# Side-chain changes in an antibody Fv directed at mouse laminin gamma-3

A leucine in a proline-rich loop marked the binding site on mouse laminin subunit gamma-3 (Lamc3), where it met both chains of the starting antibody Fv. All structures and binding outcomes described here were computed predictions, not measurements.

Target sequence: HIRSDFRHGAGGWQIRSMGVSKRPLQWSQSGLLLGLRGGEELSAPKKFLGDQRLSYGQPVILTLQVPPGGSPPPIQLRLEGAGLALSLRPSSLPSPQDTRQPRRVQLQFLLQETSEEAESPLPTFHFQRLLSNLTALSIWTSGQGPGHSGQVLLCEVQLTSAWPQRELAPPASWVET

Starting design: VH: EVQLVESGGGLVQPGGSLRLSCAASGFTVSRYYMNWVRQAPGKGLEWVSIISSGGSTYYASWAKGRFTISRDNSKNTLYLQMNSLRAEDTAVYYCAREGRSWYEAFDIWGQGTLVTVSS VL: AYDMTQSPSTLSASVGDRVTITCQASQSIGSWLAWYQQKPGKAPKLLIHKASSLESGVPSRFKGSGSGTEFTLTISSLQPDDFATYYCQQYYSFENVDYTFGGGTKVEIK

Backbone model:
Amino acid sequence: HIRSDFRHGAGGWQIRSMGVSKRPLQWSQSGLLLGLRGGEELSAPKKFLGDQRLSYGQPVILTLQVPPGGSPPPIQLRLEGAGLALSLRPSSLPSPQDTRQPRRVQLQFLLQETSEEAESPLPTFHFQRLLSNLTALSIWTSGQGPGHSGQVLLCEVQLTSAWPQRELAPPASWVET
Amino acid sequence: EVQLVESGGGLVQPGGSLRLSCAASGFTVSRYYMNWVRQAPGKGLEWVSIISSGGSTYYASWAKGRFTISRDNSKNTLYLQMNSLRAEDTAVYYCAREGRSWYEAFDIWGQGTLVTVSS
Amino acid sequence: AYDMTQSPSTLSASVGDRVTITCQASQSIGSWLAWYQQKPGKAPKLLIHKASSLESGVPSRFKGSGSGTEFTLTISSLQPDDFATYYCQQYYSFENVDYTFGGGTKVEIK
Repeated sequence: HIRSDFRHGAGGWQIRSMGVSKRPLQWSQSGLLLGLRGGEELSAPKKFLGDQRLSYGQPVILTLQVPPGGSPPPIQLRLEGAGLALSLRPSSLPSPQDTRQPRRVQLQFLLQETSEEAESPLPTFHFQRLLSNLTALSIWTSGQGPGHSGQVLLCEVQLTSAWPQRELAPPASWVET
Repeated sequence: EVQLVESGGGLVQPGGSLRLSCAASGFTVSRYYMNWVRQAPGKGLEWVSIISSGGSTYYASWAKGRFTISRDNSKNTLYLQMNSLRAEDTAVYYCAREGRSWYEAFDIWGQGTLVTVSS
Repeated sequence: AYDMTQSPSTLSASVGDRVTITCQASQSIGSWLAWYQQKPGKAPKLLIHKASSLESGVPSRFKGSGSGTEFTLTISSLQPDDFATYYCQQYYSFENVDYTFGGGTKVEIK
């Protein structure tokens, strides 16, 4: 799998707005400050891009640190690839917890057809085609509210792969596509 | 042809329990966020509970500990188990679909099922 | 809690009138606001999501606007089918914060 944990810097992540980065990321050893303004998105570095078909049906996992009294803002994961674009919402969320303490939460974004794609004629083919040449992976959030969304930290991003690193060949069905 | 149909409402005494069902047709319930919303007679709408596509559940603060949302994917059906019912729980209960990748609002609603809690 | 204050609670209007309904959130909800129409004995119908995005099949005379804490629903030329109760709803966050609806605005014949 592919990971950014931000212990030694922003890990190549950038703020992107209308295709142009306008301001530097704020980061610490604990993570990136997730304080996006309207129209901004957090764009992933090249290691997350390219041929990611082995991640089909696997989650992208975001680990957040939420301050006392706050909650995670709505977060969307945007994917662009092979001339296609789509956005995902979390498929799995943590159970509600005591907000009086700082806490770590994980959001999982299953890399699988959304309800929109599931109703198209060839949803699996289109998603697989997108993943065959991923050109952008971005985190979108807007509507920052109380709890100071700029104090929510992005502590880790993990792109999960279906294959262990010891297995060098993908499944036969993947090779044929 | 997308449709939600609630059932299981009725008259129940305070302290009682009731399980509501919401049968979905024309779409796969496990691919969407699904919600329960209630409306007391002559009153406004009140959100009750949500279940994510992956099965994560959340509740209005007043419902926690008394109500449980669940689903049976083989039956394409959403449930609301209501325990320790009170007079103020008297309402029409709707199930509603959410779950597009963009955090859409509630685009499909059922007709509702009436729950009356009375001694 | 994200309290939603909707005004007016009741509005009298004639066919052809321009109608404006407002909804205020106690705290910023960005653009995560929806508008619903409900007629007596019927389930609510989604009109607008994300503050200004018109749901498919909804007449273009309905317009949503606003962001942050203040939102409006405007009906540019009221039709007989538009006499109903309208609700706003915030759906910004459900973890530890309830989704909440406004109290409703009943649009009646003048």

Residues are numbered sequentially along each chain, not by an antibody scheme. Initially, target Leu93 lay against heavy Tyr58 and light Phe94, while target Arg89 and Arg103 formed salt bridges with heavy Glu98 and light Glu95, respectively. Each design was built on and compared with the current lead, at first the starting Fv.

## Design 1: light Ser93→Tyr/Tyr99→Asn/Thr100→Ala

In CDR-L3, light Ser93 grazed target Ser71 and Pro72, whereas light Tyr99 and Thr100 had no persistent contact. The predicted verdict on these changes was greatly reduced binding, and they were dropped. No reliable pose emerged. A tyrosine may have been too bulky so close to the target loop, although it was not tested alone.

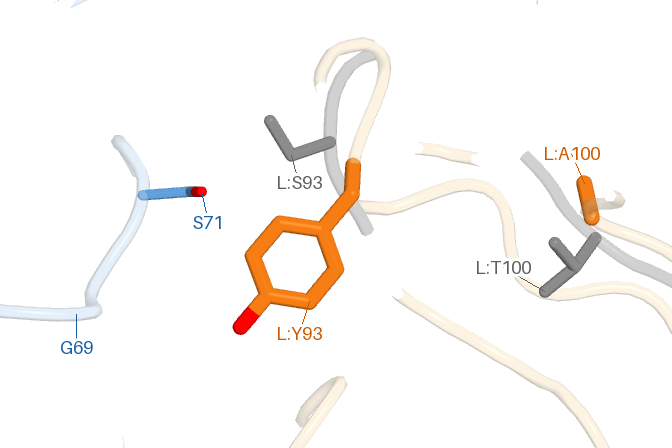
Light Ser93→Tyr/Thr100→Ala near target Gly69 and Ser71, with the old binder laid onto the new pose, old side chains gray, new ones orange and target residues blue. Dashes in these pictures mark polar contacts in a single prediction; the discussion ignores those that don't recur across predictions.

## Design 2: light Phe94→Trp/Tyr99→Asn/Thr100→Ala

The same changes at light positions 99 and 100 were paired with enlargement of light Phe94, which rested on target Leu93. This variant behaved in the prediction as a much improved binder and became the current lead.

Light Trp94 reached target Pro72, Leu93 and Leu107, while light Asn99 and Ala100 stayed out of contact. Elsewhere, heavy Tyr33 gained packing against target Pro90. The larger ring plausibly covered more hydrophobic surface, but the other changes may have helped by reshaping CDR-L3.

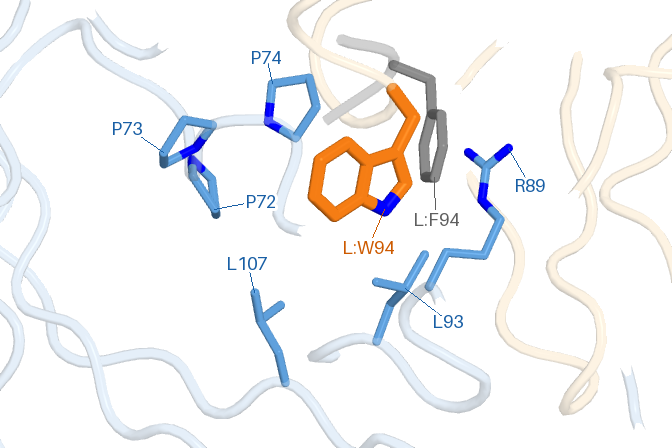
Light Phe94→Trp with target Pro72, Pro73, Pro74, Arg89, Leu93 and Leu107.

## Design 3: heavy Ile50→Trp/Tyr103→Phe and light Trp94→Phe

Heavy Ile50 in CDR-H2 had no steady contact. Heavy Tyr103 in CDR-H3 lay against target Pro74, Ile75 and Arg89 and hydrogen-bonded to the Ile75 backbone, while light Trp94 covered target Pro72, Leu93 and Leu107. According to the structural model, the changes decreased binding, so the current lead stood.

Heavy Trp50 reached target Leu93, and light Phe94 kept the tryptophan's partners. Heavy Phe103 retained only target Pro74, and heavy Tyr33 and Ser52 lost their packing on target Leu93. Crowding by the new tryptophan or the missing hydrogen bond could have contributed.

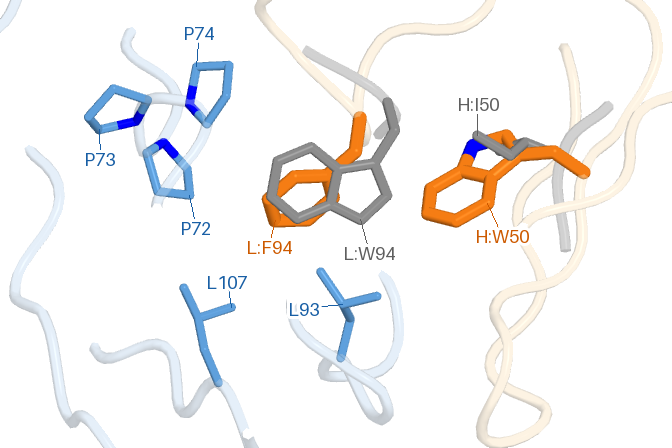
Light Trp94→Phe and heavy Ile50→Trp with target Pro72, Pro73, Pro74, Leu93 and Leu107.

## Design 4: heavy Arg31→Ser and light Trp94→Phe

Heavy Arg31 in CDR-H1 contacted target Thr114 and formed a salt bridge with Glu116; light Trp94 sat on the hydrophobic patch around target Leu93. Predicted binding after these changes deteriorated sharply, and neither was kept.

The model found no dependable pose. Because light Phe94 allowed a defined pose in other designs, loss of the arginine's charge and reach was the likelier cause.

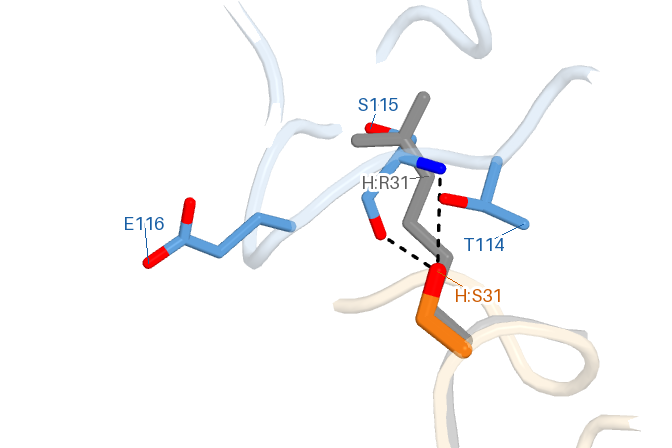
Heavy Arg31→Ser near target Thr114, Ser115 and Glu116, with the old binder laid onto the new pose.

## Design 5: heavy Tyr103→Leu and light Trp94→Phe

This design replaced the heavy tyrosine touching target Pro74, Ile75 and Arg89, and again shrank the light tryptophan beside target Leu93. With both changes in place, the modelled binder appeared to match the current lead, which was retained.

The pose shifted: heavy Leu103 met target Trp140, light Phe94 only brushed target Leu93, and heavy Arg31 gained a salt bridge to target Glu119. These new contacts may have offset the losses, which included the hydrogen bond from heavy Ser52 to the target Ser91 backbone.

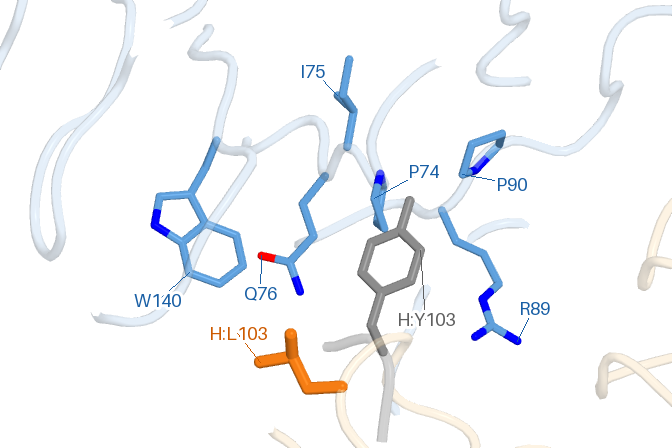
Heavy Tyr103→Leu with target Pro74, Ile75, Gln76, Arg89, Pro90 and Trp140.

## Design 6: heavy Arg31→Ile and light Tyr92→Ile

Heavy Arg31 paired with target Glu116. Light Tyr92 in CDR-L3 lay along target Ser71, Pro73 and Pro74 and hydrogen-bonded to the Ser71 backbone. The predicted interface after these changes was less stable, and they were discarded.

In a shifted pose, heavy Ile31 kept target Thr114 but had no salt bridge, and light Ile92 merely skimmed target Pro72, Pro74 and Gln144. Either loss could have mattered, since isoleucine offers neither a charge for glutamate nor a flat ring for proline.

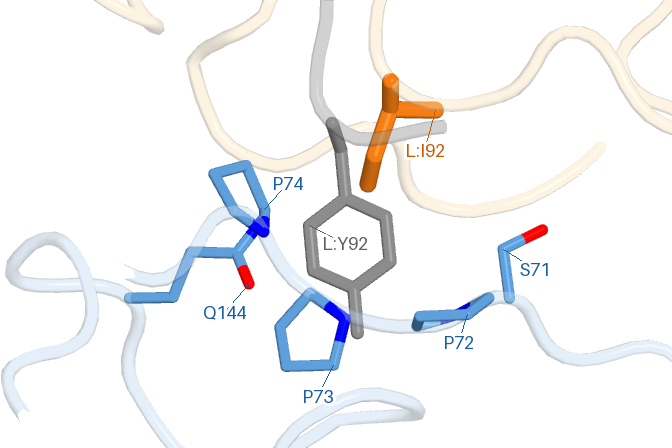
Light Tyr92→Ile with target Ser71, Pro72, Pro73, Pro74 and Gln144.

## Design 7: heavy Ser101→Thr and light Trp94→Phe

Heavy Ser101 in CDR-H3 hydrogen-bonded through its backbone to target Gln76, and light Trp94 still covered target Pro72, Leu93 and Leu107. The computed verdict was improved binding, and this design became the current lead.

Heavy Thr101 only grazed target Gln76 and Arg89, and light Phe94 had no persistent contact. Heavy Ser56 gained packing on target Ser92, and light Glu95 on target Pro96, but other contacts disappeared. The contacts did not explain the gain.

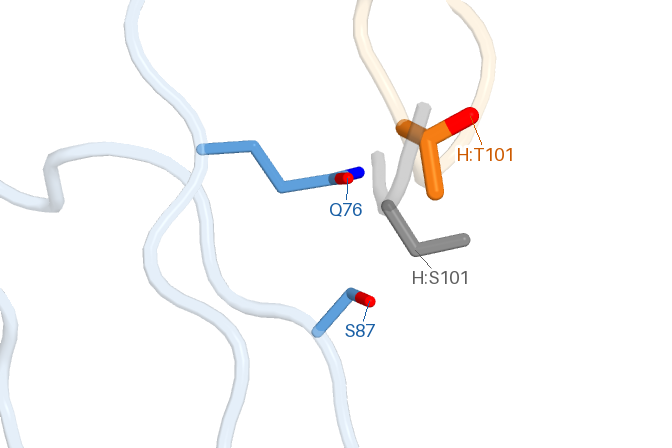
Heavy Ser101→Thr with target Gln76 and Ser87.

## Design 8: heavy Thr101→Ser/Ala105→Tyr/Ile108→Tyr

Of these CDR-H3 residues, only heavy Thr101 reached the target, lightly touching Gln76 and Arg89. The variant behaved in the model as a compromised binder and was set aside.

Heavy Ser101 brushed target Arg89, and neither tyrosine made steady contact. The bulky rings may have disturbed the loop, but their effect could not be separated from that of restoring serine.

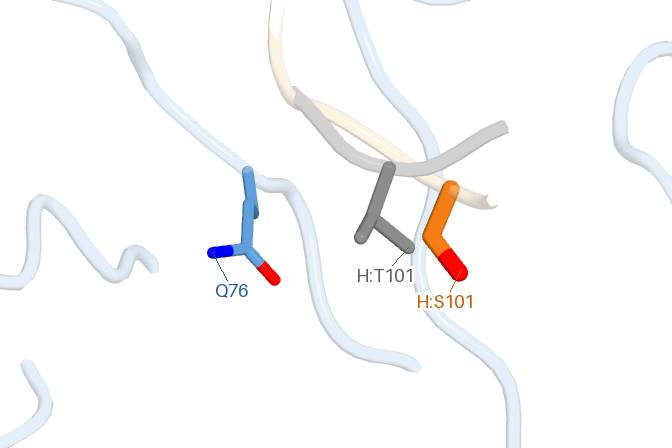
Heavy Thr101→Ser with target Gln76.

## Design 9: heavy Ile50→Phe/Thr101→Ser/Tyr103→Phe and light Asn99→His

In the current lead, heavy Tyr103 rested on target Gln76, heavy Thr101 grazed target Gln76 and Arg89, and heavy Ile50 and light Asn99 lacked steady contacts. According to the structural model, these changes increased binding, and all were carried forward.

Heavy Phe50 packed against target Leu93, and both heavy Phe103 and light Trp32 met target Trp140. Light Phe94 regained target Pro72. Heavy Ser101 remained marginal, and light His99 stayed off the target.

Unlike the tryptophan in design 3, heavy Phe50 joined heavy Tyr33 and Ser52 on target Leu93 without displacing them, suggesting a better fit. Heavy Phe103 occurred in both designs, so its value was uncertain, and no single change could be credited.

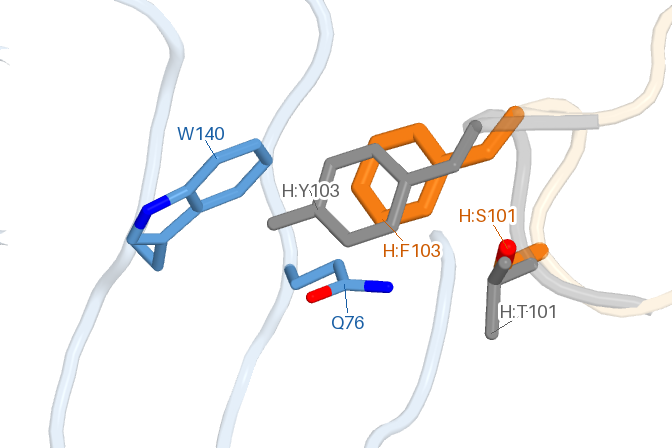
Heavy Tyr103→Phe/Thr101→Ser with target Gln76 and Trp140.

## Design 10: light His99→Trp

Light His99 had no lasting contact with the target. Predicted binding after its replacement remained comparable, and histidine was kept. Tryptophan also stayed out of contact, which probably explained the tolerance, although heavy Tyr32 and Ser101 gained hydrogen bonds to the target.

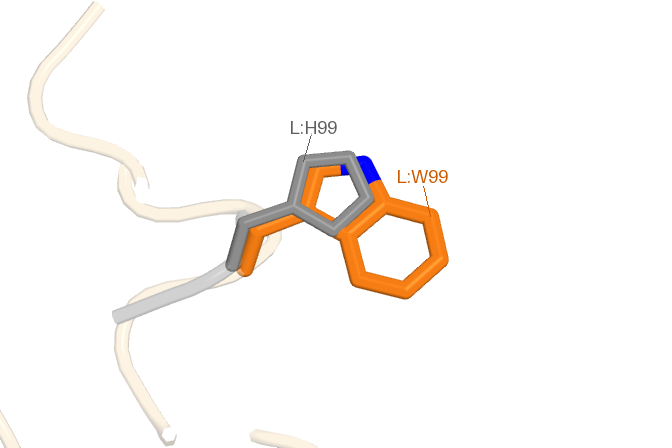
Light His99→Trp, with no target residue close enough to be drawn.

## Design 11: heavy Trp102→Tyr

Heavy Trp102 in CDR-H3 lay against target Pro74, Arg89 and Pro90. With tyrosine in place, the binder was predicted to match the current lead, which stayed unchanged.

Heavy Tyr102 instead contacted target Glu116, Glu117 and Ala118 and hydrogen-bonded to the Glu116 backbone. One aromatic contact surface had apparently been traded for another of similar value.

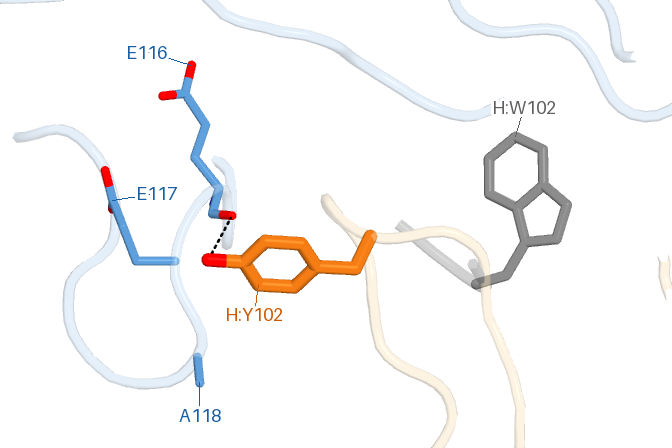
Heavy Trp102→Tyr near target Glu116, Glu117 and Ala118, with the old binder laid onto the new pose.

## Design 12: heavy Ser101→Asn

Heavy Ser101 made glancing contact with target Gln76 and Arg89. The modelled interface after this change was plausibly as stable as before, and serine was retained.

Heavy Asn101 brushed target Glu116 and Ala118. New backbone hydrogen bonds from heavy Tyr32 and Tyr33 to target Glu116 may have compensated as light Trp32 lost its packing on target Trp140 and its hydrogen bond to Ser142.

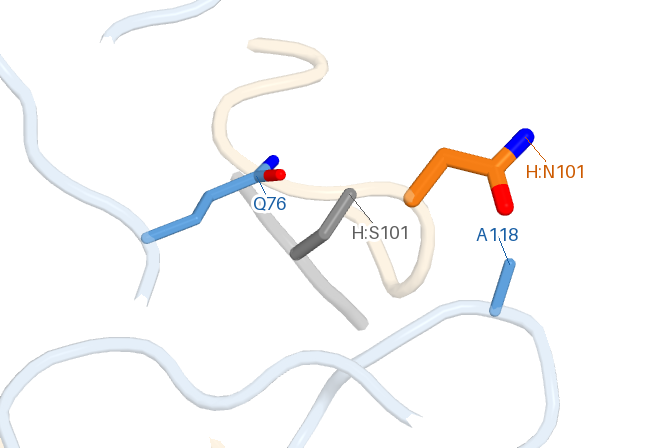
Heavy Ser101→Asn with target Gln76 and Ala118.

## Design 13: light Lys50→Arg

Light Lys50 in CDR-L2 just reached target Trp140. The predicted verdict was unchanged binding, and the change was not adopted. Arginine kept both the positive charge and the faint contact, consistent with a conservative exchange at the rim of the interface.

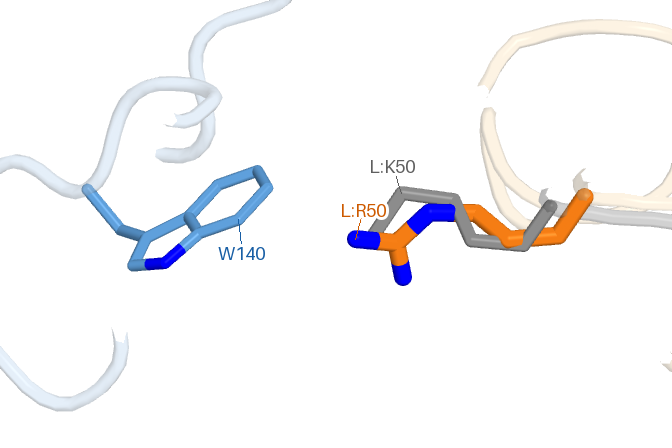
Light Lys50→Arg with target Trp140.

## Design 14: heavy Ala105→Met

Heavy Ala105 had no steady partner on the target. The variant behaved computationally as a binder equivalent to the current lead and did not replace it. Methionine found no partner either, suggesting that a flexible side chain was accommodated here without adding useful surface.

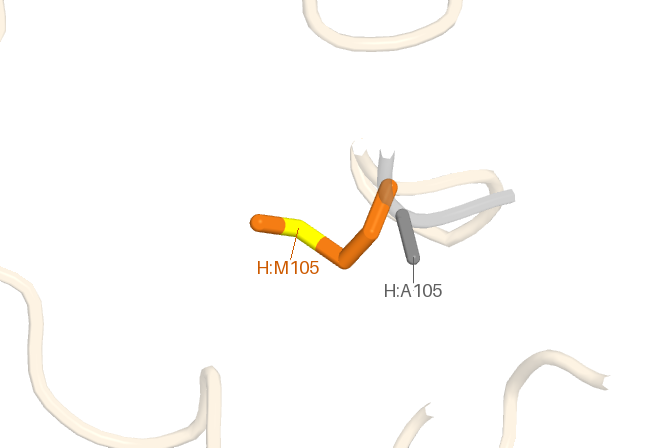
Heavy Ala105→Met, with no target residue near enough to be drawn.

## The final design and the preferences of the site

Design 9 was the best overall, with a confidently modelled interface and much better predicted binding than the starting Fv. Its net changes were heavy Ile50→Phe/Tyr103→Phe and light Tyr99→His/Thr100→Ala.

Final design: VH: EVQLVESGGGLVQPGGSLRLSCAASGFTVSRYYMNWVRQAPGKGLEWVSFISSGGSTYYASWAKGRFTISRDNSKNTLYLQMNSLRAEDTAVYYCAREGRSWFEAFDIWGQGTLVTVSS VL: AYDMTQSPSTLSASVGDRVTITCQASQSIGSWLAWYQQKPGKAPKLLIHKASSLESGVPSRFKGSGSGTEFTLTISSLQPDDFATYYCQQYYSFENVDHAFGGGTKVEIK

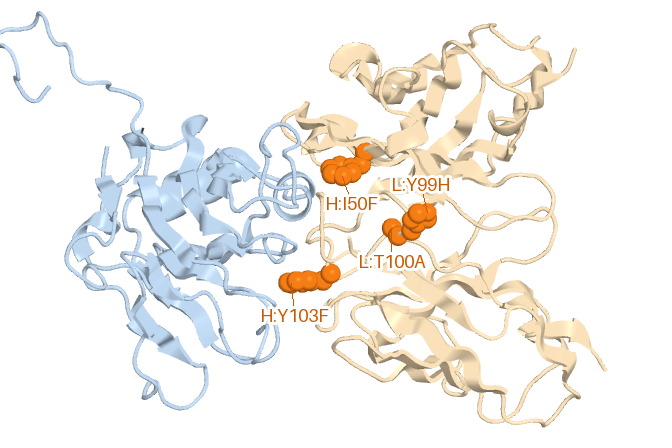
The whole final complex, with the target pale blue, the binder pale orange and side chains that differ from the start as orange spheres.

The predictions favored an aromatic enclosure of target Leu93, formed by heavy Tyr33, Phe50 and Tyr58 with light Phe94; tryptophan at light 94 was compatible but unnecessary. Small residues, heavy Ser52, Gly54 and Ser56, hydrogen-bonded to the backbone of the same target loop. Further rings covered target Pro74 (light Trp32, light Tyr92 and heavy Trp102) and Trp140 (light Trp32 and heavy Phe103). The favored design also kept heavy Arg31 near the acidic stretch around target Glu116. Heavy Glu98 and light Glu95 remained paired with target Arg89 and Arg103, though neither glutamate was varied.

The predictions disfavored designs that removed heavy Arg31 or light Tyr92, or that placed tryptophan at heavy 50 or tyrosine at light 93 or heavy 105 and 108, although each warning came from combined changes. Single changes at marginal or noncontacting positions brought no predicted benefit.